The binder covers a face of a Hyphomicrobiales toxin where helices lie beside β-strands and their connecting loops, a surface of nonpolar side chains interspersed with arginines. The binder is an 82-residue helical miniprotein. All structures and binding effects described here are computed, and none has been measured.

Target sequence: MSRFTVSPAARSDLRDIWVYSAETWSTDQADRYVTMIEDCFGRLASRDVSGRSASQYRHGYMRLAIGSHFIFYKSAADGTIEVMRVLHQRMNHSSHLKD

Starting binder: SPSEEYKAKFEKIMKELRAFLEEPEVDMEELVKLILELMELIDKYGDASEAISVLEEYLKKTDDEDIKQYVEVIIAYLKAKQ

Computed backbone of the complex, before any changes:
Amino acid sequence: MSRFTVSPAARSDLRDIWVYSAETWSTDQADRYVTMIEDCFGRLASRDVSGRSASQYRHGYMRLAIGSHFIFYKSAADGTIEVMRVLHQRMNHSSHLKD
Amino acid sequence: SPSEEYKAKFEKIMKELRAFLEEPEVDMEELVKLILELMELIDKYGDASEAISVLEEYLKKTDDEDIKQYVEVIIAYLKAKQ
Repeated sequence: MSRFTVSPAARSDLRDIWVYSAETWSTDQADRYVTMIEDCFGRLASRDVSGRSASQYRHGYMRLAIGSHFIFYKSAADGTIEVMRVLHQRMNHSSHLKD
Repeated sequence: SPSEEYKAKFEKIMKELRAFLEEPEVDMEELVKLILELMELIDKYGDASEAISVLEEYLKKTDDEDIKQYVEVIIAYLKAKQ
């Protein structure tokens, strides 16, 4: 059973990414980019792709590089993938991650 | 014809991608733009095999782990569409 959850903060991150992308490229390309990021949530849950340790920013965190962003996530005890944030690669990640 | 227009657009994007990937440093924002344009063309009209081949060859050359991780995700996406 390949499960994931998306935090309220990550949902807000995705909305912000969509707005920026639509202003920078187009609404069609923003849809494509955000959909590609969201598809990664399921791929992480099914283990089709794997991120790398992000414990240098916050203990227990993993990150997957996708486009200009990282998906920051944790794995619950039952194996559920918990998507916590989607942050630009050049942001100060430590200040944006919470336990 | 729409088929000839599509071929011309696809060939242009693939040429740009090959040239971009041969540069010593890759701008992630420009790579994302090229990939999104390529995926749009492939989703509507295309065979992903050439794009997969170019990206797989690039994986052999690059040592940037974040670019590698992104490219691996793109290859997996394109293979799933075949």

At the start, the binder's second helix lays Val32 and Leu36 against the target's Trp25 and Tyr33, while its fourth helix reaches across the target's Met36 and the stretch from Leu64 to Gly67. Each mutant is made from the best design so far and compared with it. Mutated residues always belong to the binder.

Q69E changes a fourth-helix glutamine that packs against the target's Leu64 and Ala65 and hydrogen-bonds to the backbone of Ser50 and Ala65. Predicted binding is stronger, and the mutation is kept. Glutamate gives up the Ser50 bond, retains the other contacts and forms a salt bridge with the target's Arg52. Charge complementarity, added with little change in shape, probably explains the gain.

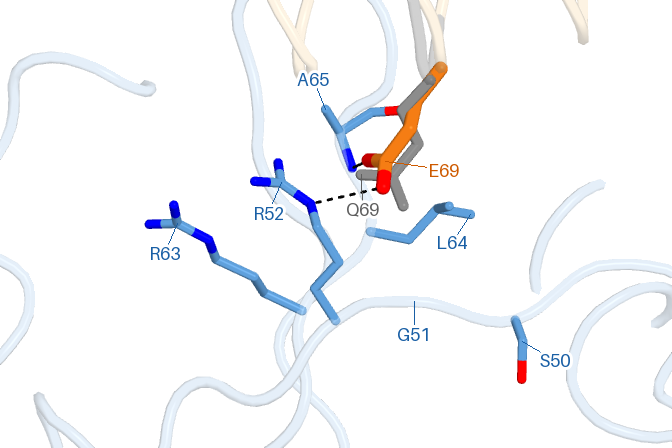
Q69E near the target's Ser50, Arg52, Leu64 and Ala65, with the old side chain gray, the new one orange and target residues blue. Only one of the repeated predictions is pictured each time, with dashes for its possible hydrogen bonds; some don't hold up in repeat predictions, and the text doesn't count them.

E29Q removes the charge from a second-helix glutamate that hydrogen-bonds to the target's Ser68. The mutation is expected to reduce affinity and is dropped. Glutamine only grazes Ser68 and its neighbors, and the binder's Tyr77 loses contact with the target's Met36. A carboxylate may be the better hydrogen-bond acceptor here.

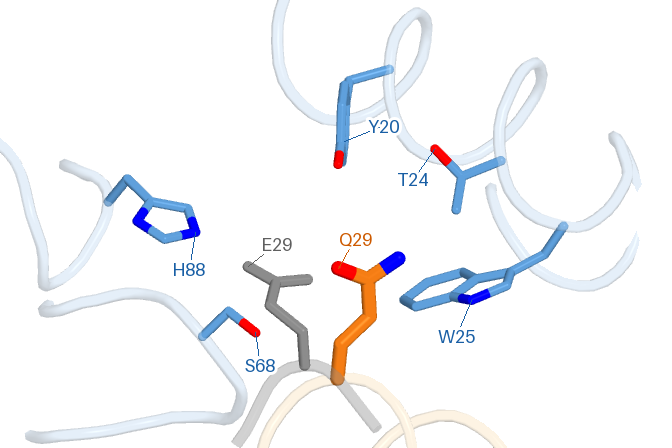
E29Q with the target's Tyr20, Trp25, Ser68 and His88.

M28A/V73I shortens a methionine resting on the target's Gly67 and enlarges a valine touching its Cys40 and Ile66. The pair is expected to enhance affinity, and both mutations are carried forward. Ala28 sits against the target's Ser68, and Ile73 extends its packing to Leu64. The binder's Asp27 also gains a salt bridge to the target's Arg90, and Glu29 a hydrogen bond to its Tyr20. Fuller packing and a resettled second helix could both contribute.

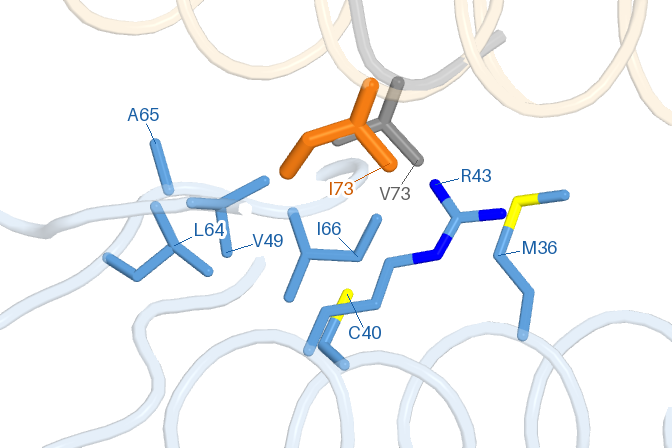
V73I among the target's Cys40, Leu64 and Ile66.

E65A/D66Q neutralizes two fourth-helix acids. Glu65 merely brushes the target's Arg52, whereas Asp66 forms a salt bridge with it and packs against the target's Ala65 and Phe70. Predicted binding is much weaker, so the pair is discarded. Gln66 retains only the Phe70 contact. The broken salt bridge is the likeliest cause, though both mutations remove negative charge near the arginine.

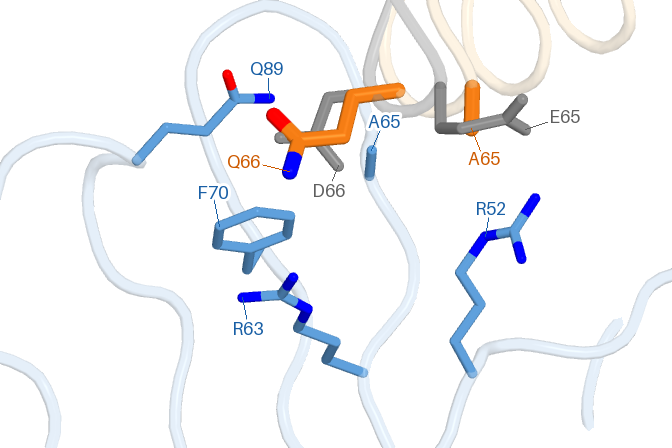
E65A/D66Q beside the target's Arg52, Ala65 and Phe70.

Y70F/A76K/Y77M alters three fourth-helix positions. Tyr70 lies on the target's Ile66 and Gly67, Ala76 scarcely reaches its Arg43, and Tyr77 rests on its Met36. With stronger predicted binding, this mutant becomes the best design so far. The binder's Phe70 adds contact with the target's Met36, Met77 touches Met36 and Asp39, and Lys76 forms a salt bridge with Asp48 while packing on Val49. Losing a hydroxyl plausibly suits the nonpolar center, and lysine suits the acidic loop residue, but their shares cannot be separated.

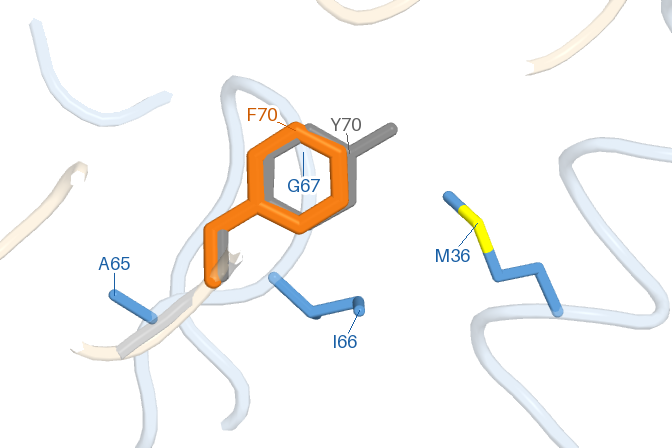
Y70F against the target's Met36, Ile66 and Gly67.

D43E lengthens a second-helix acid that forms a salt bridge with the target's Arg32. Predicted affinity is essentially unchanged, and aspartate stays. Glutamate makes the same bridge, suggesting that the flexible arginine can accommodate either length.

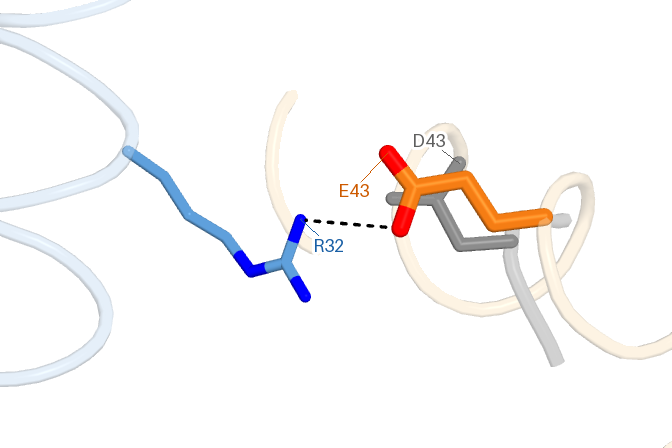
D43E facing the target's Arg32.

F70I/I73Y replaces the phenylalanine on the target's Met36, Ile66 and Gly67, along with the isoleucine on its Cys40, Leu64 and Ile66. A large drop in affinity is predicted, and neither mutation is kept. Ile70 loses the target's Met36 and Ile66. Tyr73 hydrogen-bonds to its Arg43 and Cys40 backbone but leaves Leu64. The new polar contacts apparently cannot make up for a poorer nonpolar fit.

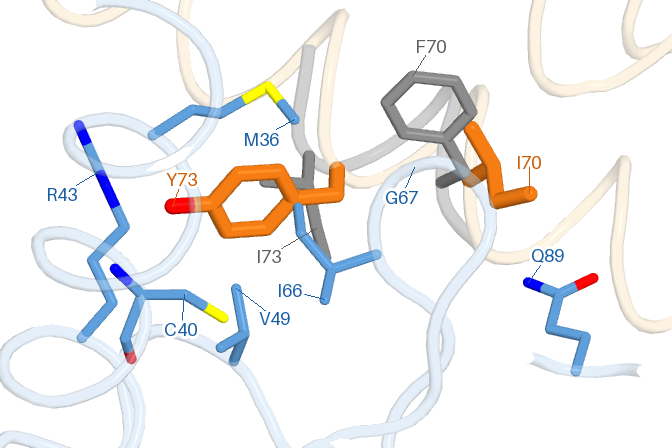
F70I/I73Y with the target's Met36, Cys40, Arg43 and Ile66.

In K33M/D66E/M77R, the original lysine packs on the target's Trp25, the aspartate pairs with its Arg52, and the methionine touches its Met36 and Asp39. Predicted binding is weaker, and the mutant is set aside. Met33 still meets Trp25, but Glu66 switches to the target's Arg63, and Arg77 brings positive charge close to its Arg43. The binder's Asp43 also loses its salt bridge. Repulsion and the rearranged ion pairs may each carry a cost.

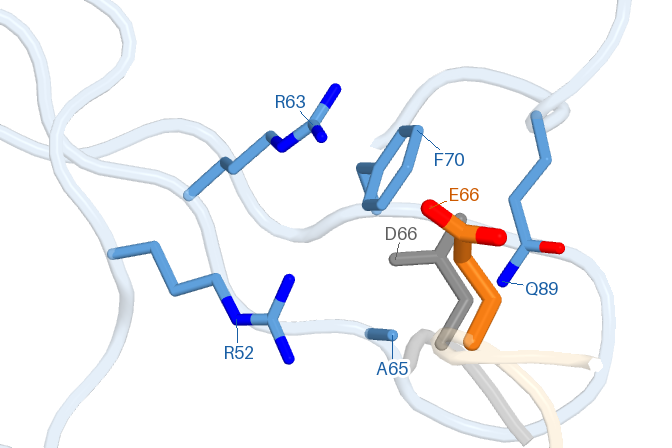
D66E with the target's Arg52, Arg63, Phe70 and Gln89.

E40G removes a second-helix side chain that leans on the target's Arg32. There is no appreciable change in predicted binding, and glutamate is retained. Glycine hardly contacts the arginine, so this packing seems to contribute little.

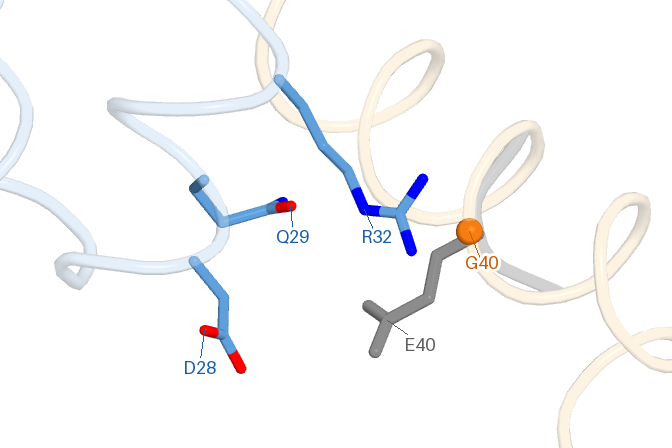
E40G near the target's Gln29 and Arg32.

E65D shortens the glutamate that brushes the target's Arg52. Predicted affinity stays about level, and the mutation is not adopted. Aspartate does form a salt bridge with Arg52, but the binder's Asp66 and Glu69 already engage that arginine, and a third partner may have little to add.

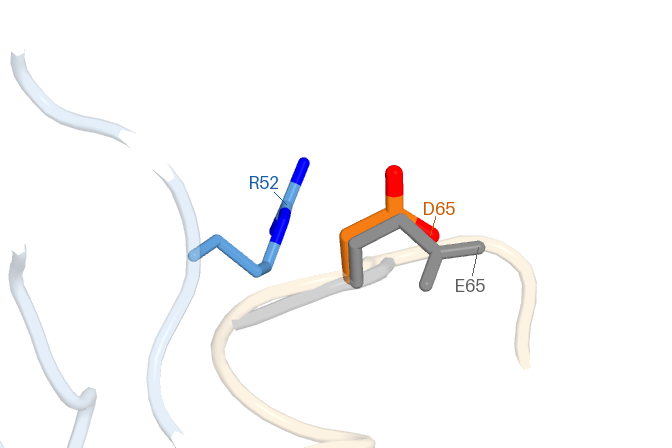
E65D beside the target's Arg52.

L36H/D43E/E65Y changes a leucine nestled among the target's Trp25, Gln29, Arg32, Tyr33 and Met36, together with the acid paired with Arg32 and the one grazing Arg52. The combination is expected to reduce affinity sharply and is rejected. His36 hydrogen-bonds to Gln29 but loses Trp25, Glu43 has no stable partner, and Tyr65 packs on Arg52. Since D43E alone is tolerated, polar histidine in the leucine's niche is a leading suspect, although the tyrosine may contribute.

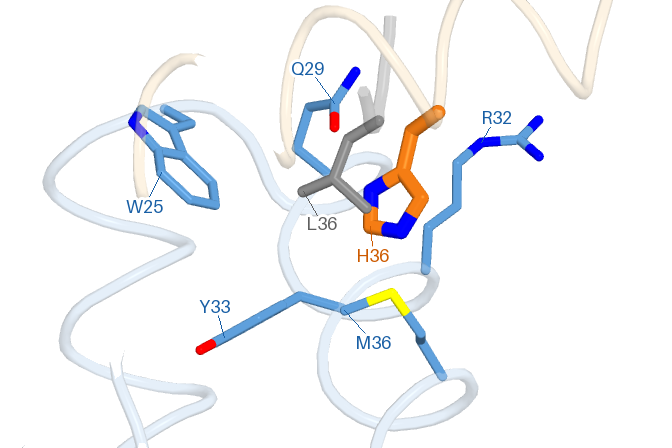
L36H among the target's Trp25, Gln29, Arg32, Tyr33 and Met36.

M77I puts a branched side chain in place of the methionine on the target's Met36 and Asp39. Predicted binding is comparable, and methionine remains. Isoleucine makes only glancing contact with the target's Met36 and Arg43, which suggests that close packing here is dispensable.

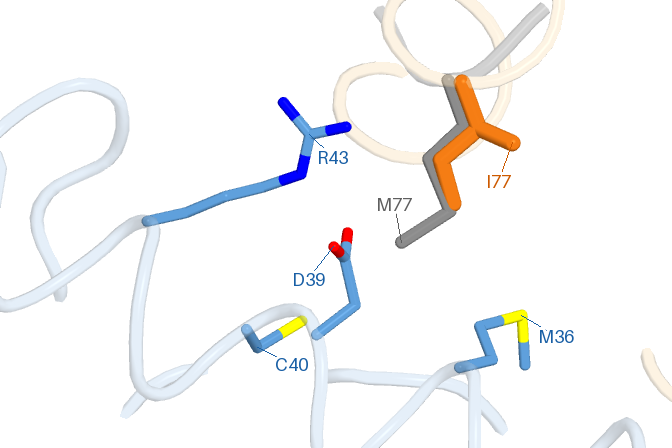
M77I near the target's Met36, Asp39 and Arg43.

E69L/K76H/M77F replaces the glutamate paired with the target's Arg52, the lysine paired with its Asp48, and the methionine on its Met36 and Asp39. Predicted binding is far weaker, and the mutations are dropped. Leu69 keeps only the Leu64 contact, His76 finds no lasting partner, and Phe77 lies on the target's Thr35 and Met36. Losing both salt bridges and the hydrogen bond to the target's Ala65 backbone probably outweighs any aromatic packing.

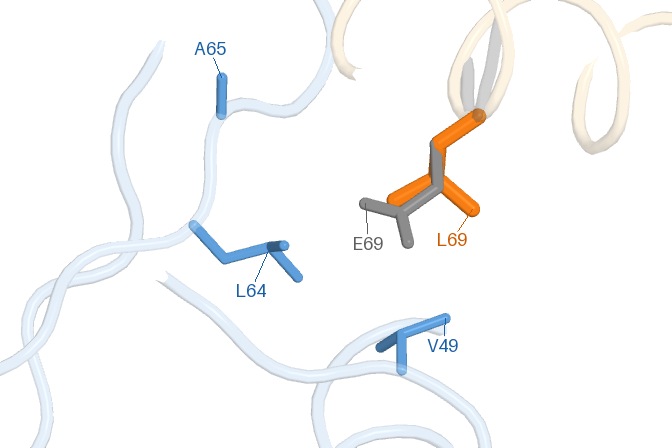
E69L near the target's Val49, Leu64 and Ala65, with the old binder superimposed on the new pose.

E40D/D66K/E69A shortens the glutamate leaning on the target's Arg32 and replaces both acids bridged to its Arg52. This mutant is expected to reduce affinity and is not kept. Asp40 gains a salt bridge with Arg32, but Lys66 only packs on the target's Phe70 and Gln89, and Ala69 is almost out of contact. The new ion pair apparently does not compensate for those lost at Arg52.

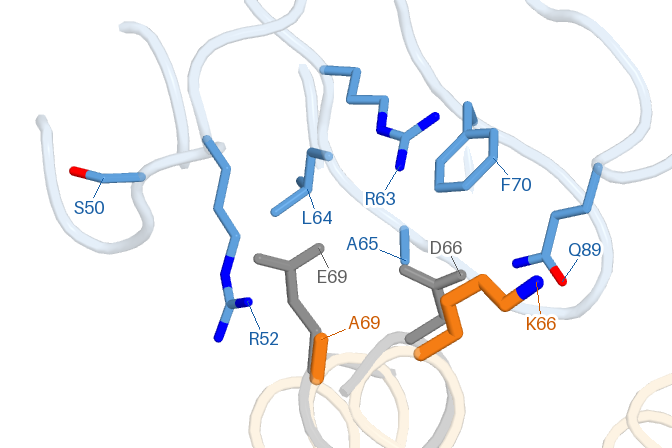
D66K/E69A with the target's Arg52, Ala65, Phe70 and Gln89.

K9R/E65D changes a first-helix lysine with no persistent target contact and the glutamate at the fringe of the target's Arg52. Predicted affinity is much the same, so the best design so far stands. Arg9 is likewise unengaged, and Asp65 again bridges to Arg52 without evident benefit.

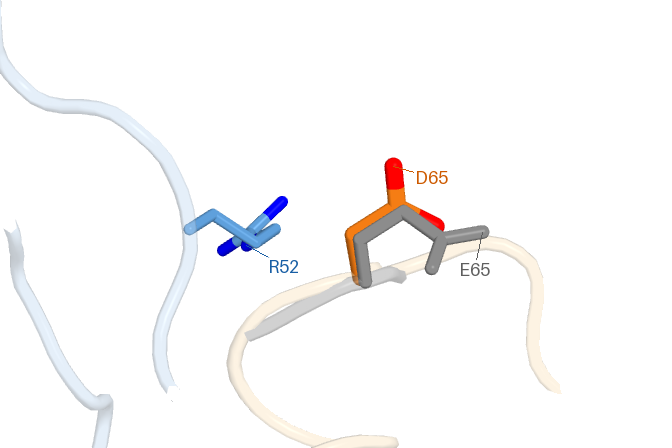
E65D and the target's Arg52.

E29K/L36V/E65N reverses the charge of the glutamate bonded to the target's Tyr20, shrinks the leucine spanning its Trp25 and Met36, and neutralizes the glutamate near its Arg52. Weaker binding is predicted, and the mutant is discarded. Lys29 loses the hydrogen bond, Val36 reaches neither Trp25 nor Met36, and Asn65 rests on Arg52. Either second-helix loss could account for the decline, in line with the earlier mutants at those positions.

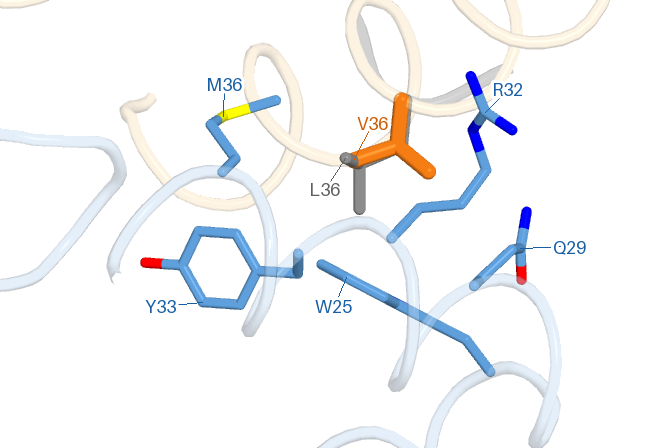
L36V among the target's Trp25, Gln29, Tyr33 and Met36.

D66W/K76Y/M77V puts aromatic residues in place of the aspartate bridged to the target's Arg52 and the lysine bridged to its Asp48, and shortens the methionine on its Met36. Predicted binding is very much weaker, and the mutant is rejected. Its placement on the target is too uncertain for new contacts to be interpreted, although removing two salt-bridging side chains is a plausible cause.

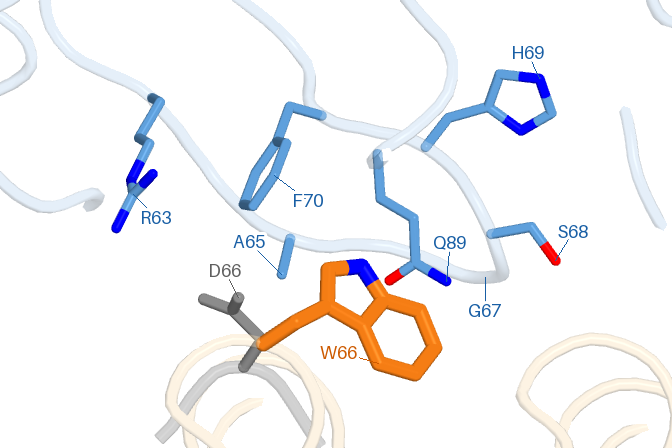
D66W with the target's Arg63, Ala65, Phe70 and Gln89.

The best design overall carries M28A/Q69E/Y70F/V73I/A76K/Y77M. Its interface is modelled with confidence, and its predicted binding is far stronger than that of the starting binder.

Final binder: SPSEEYKAKFEKIMKELRAFLEEPEVDAEELVKLILELMELIDKYGDASEAISVLEEYLKKTDDEDIKEFVEIIIKMLKAKQ

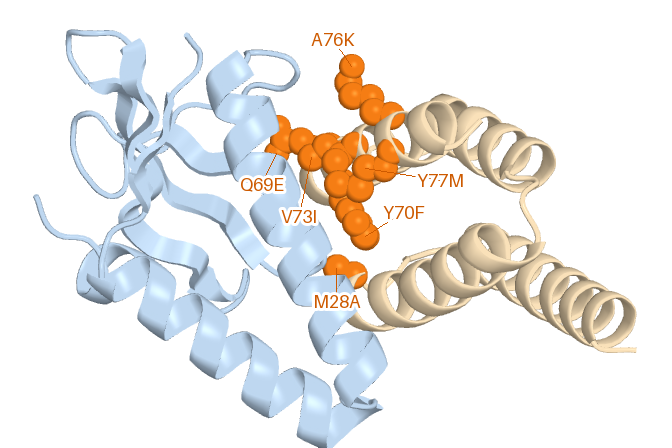
The whole final complex, with the target pale blue, the binder pale orange and side chains that differ from the start as orange spheres.

For this target, the predictions favor a fitted nonpolar center bordered by complementary charges. The binder's Val32 and Leu36 cover the target's Trp25 and Tyr33, while its Phe70, Ile73 and Ile74 cover Met36, Cys40, Leu64 and Ile66. Leucine at binder position 36, an aromatic ring at 70 and a branched aliphatic side chain at 73 appear to fit well, with a small alanine at 28 at the edge.

Around this center, the predictions favor Asp66 and Glu69 facing the target's Arg52, Lys76 facing its Asp48, and Glu29 accepting a hydrogen bond from its Tyr20. The evidence is most direct for binder positions 69 and 29, where single mutations isolate the effect. Position 43 accepts either acid, 40 tolerates glycine, and 77 takes methionine or isoleucine, while an extra salt bridge from 65 brings no predicted gain.

The changes to avoid, judged mostly from combined mutants, are a polar or smaller residue at binder position 36, trading central packing for hydrogen bonds, removing or displacing the acids at 66 and 69, giving up the lysine at 76, and placing positive charge beside the target's Arg43.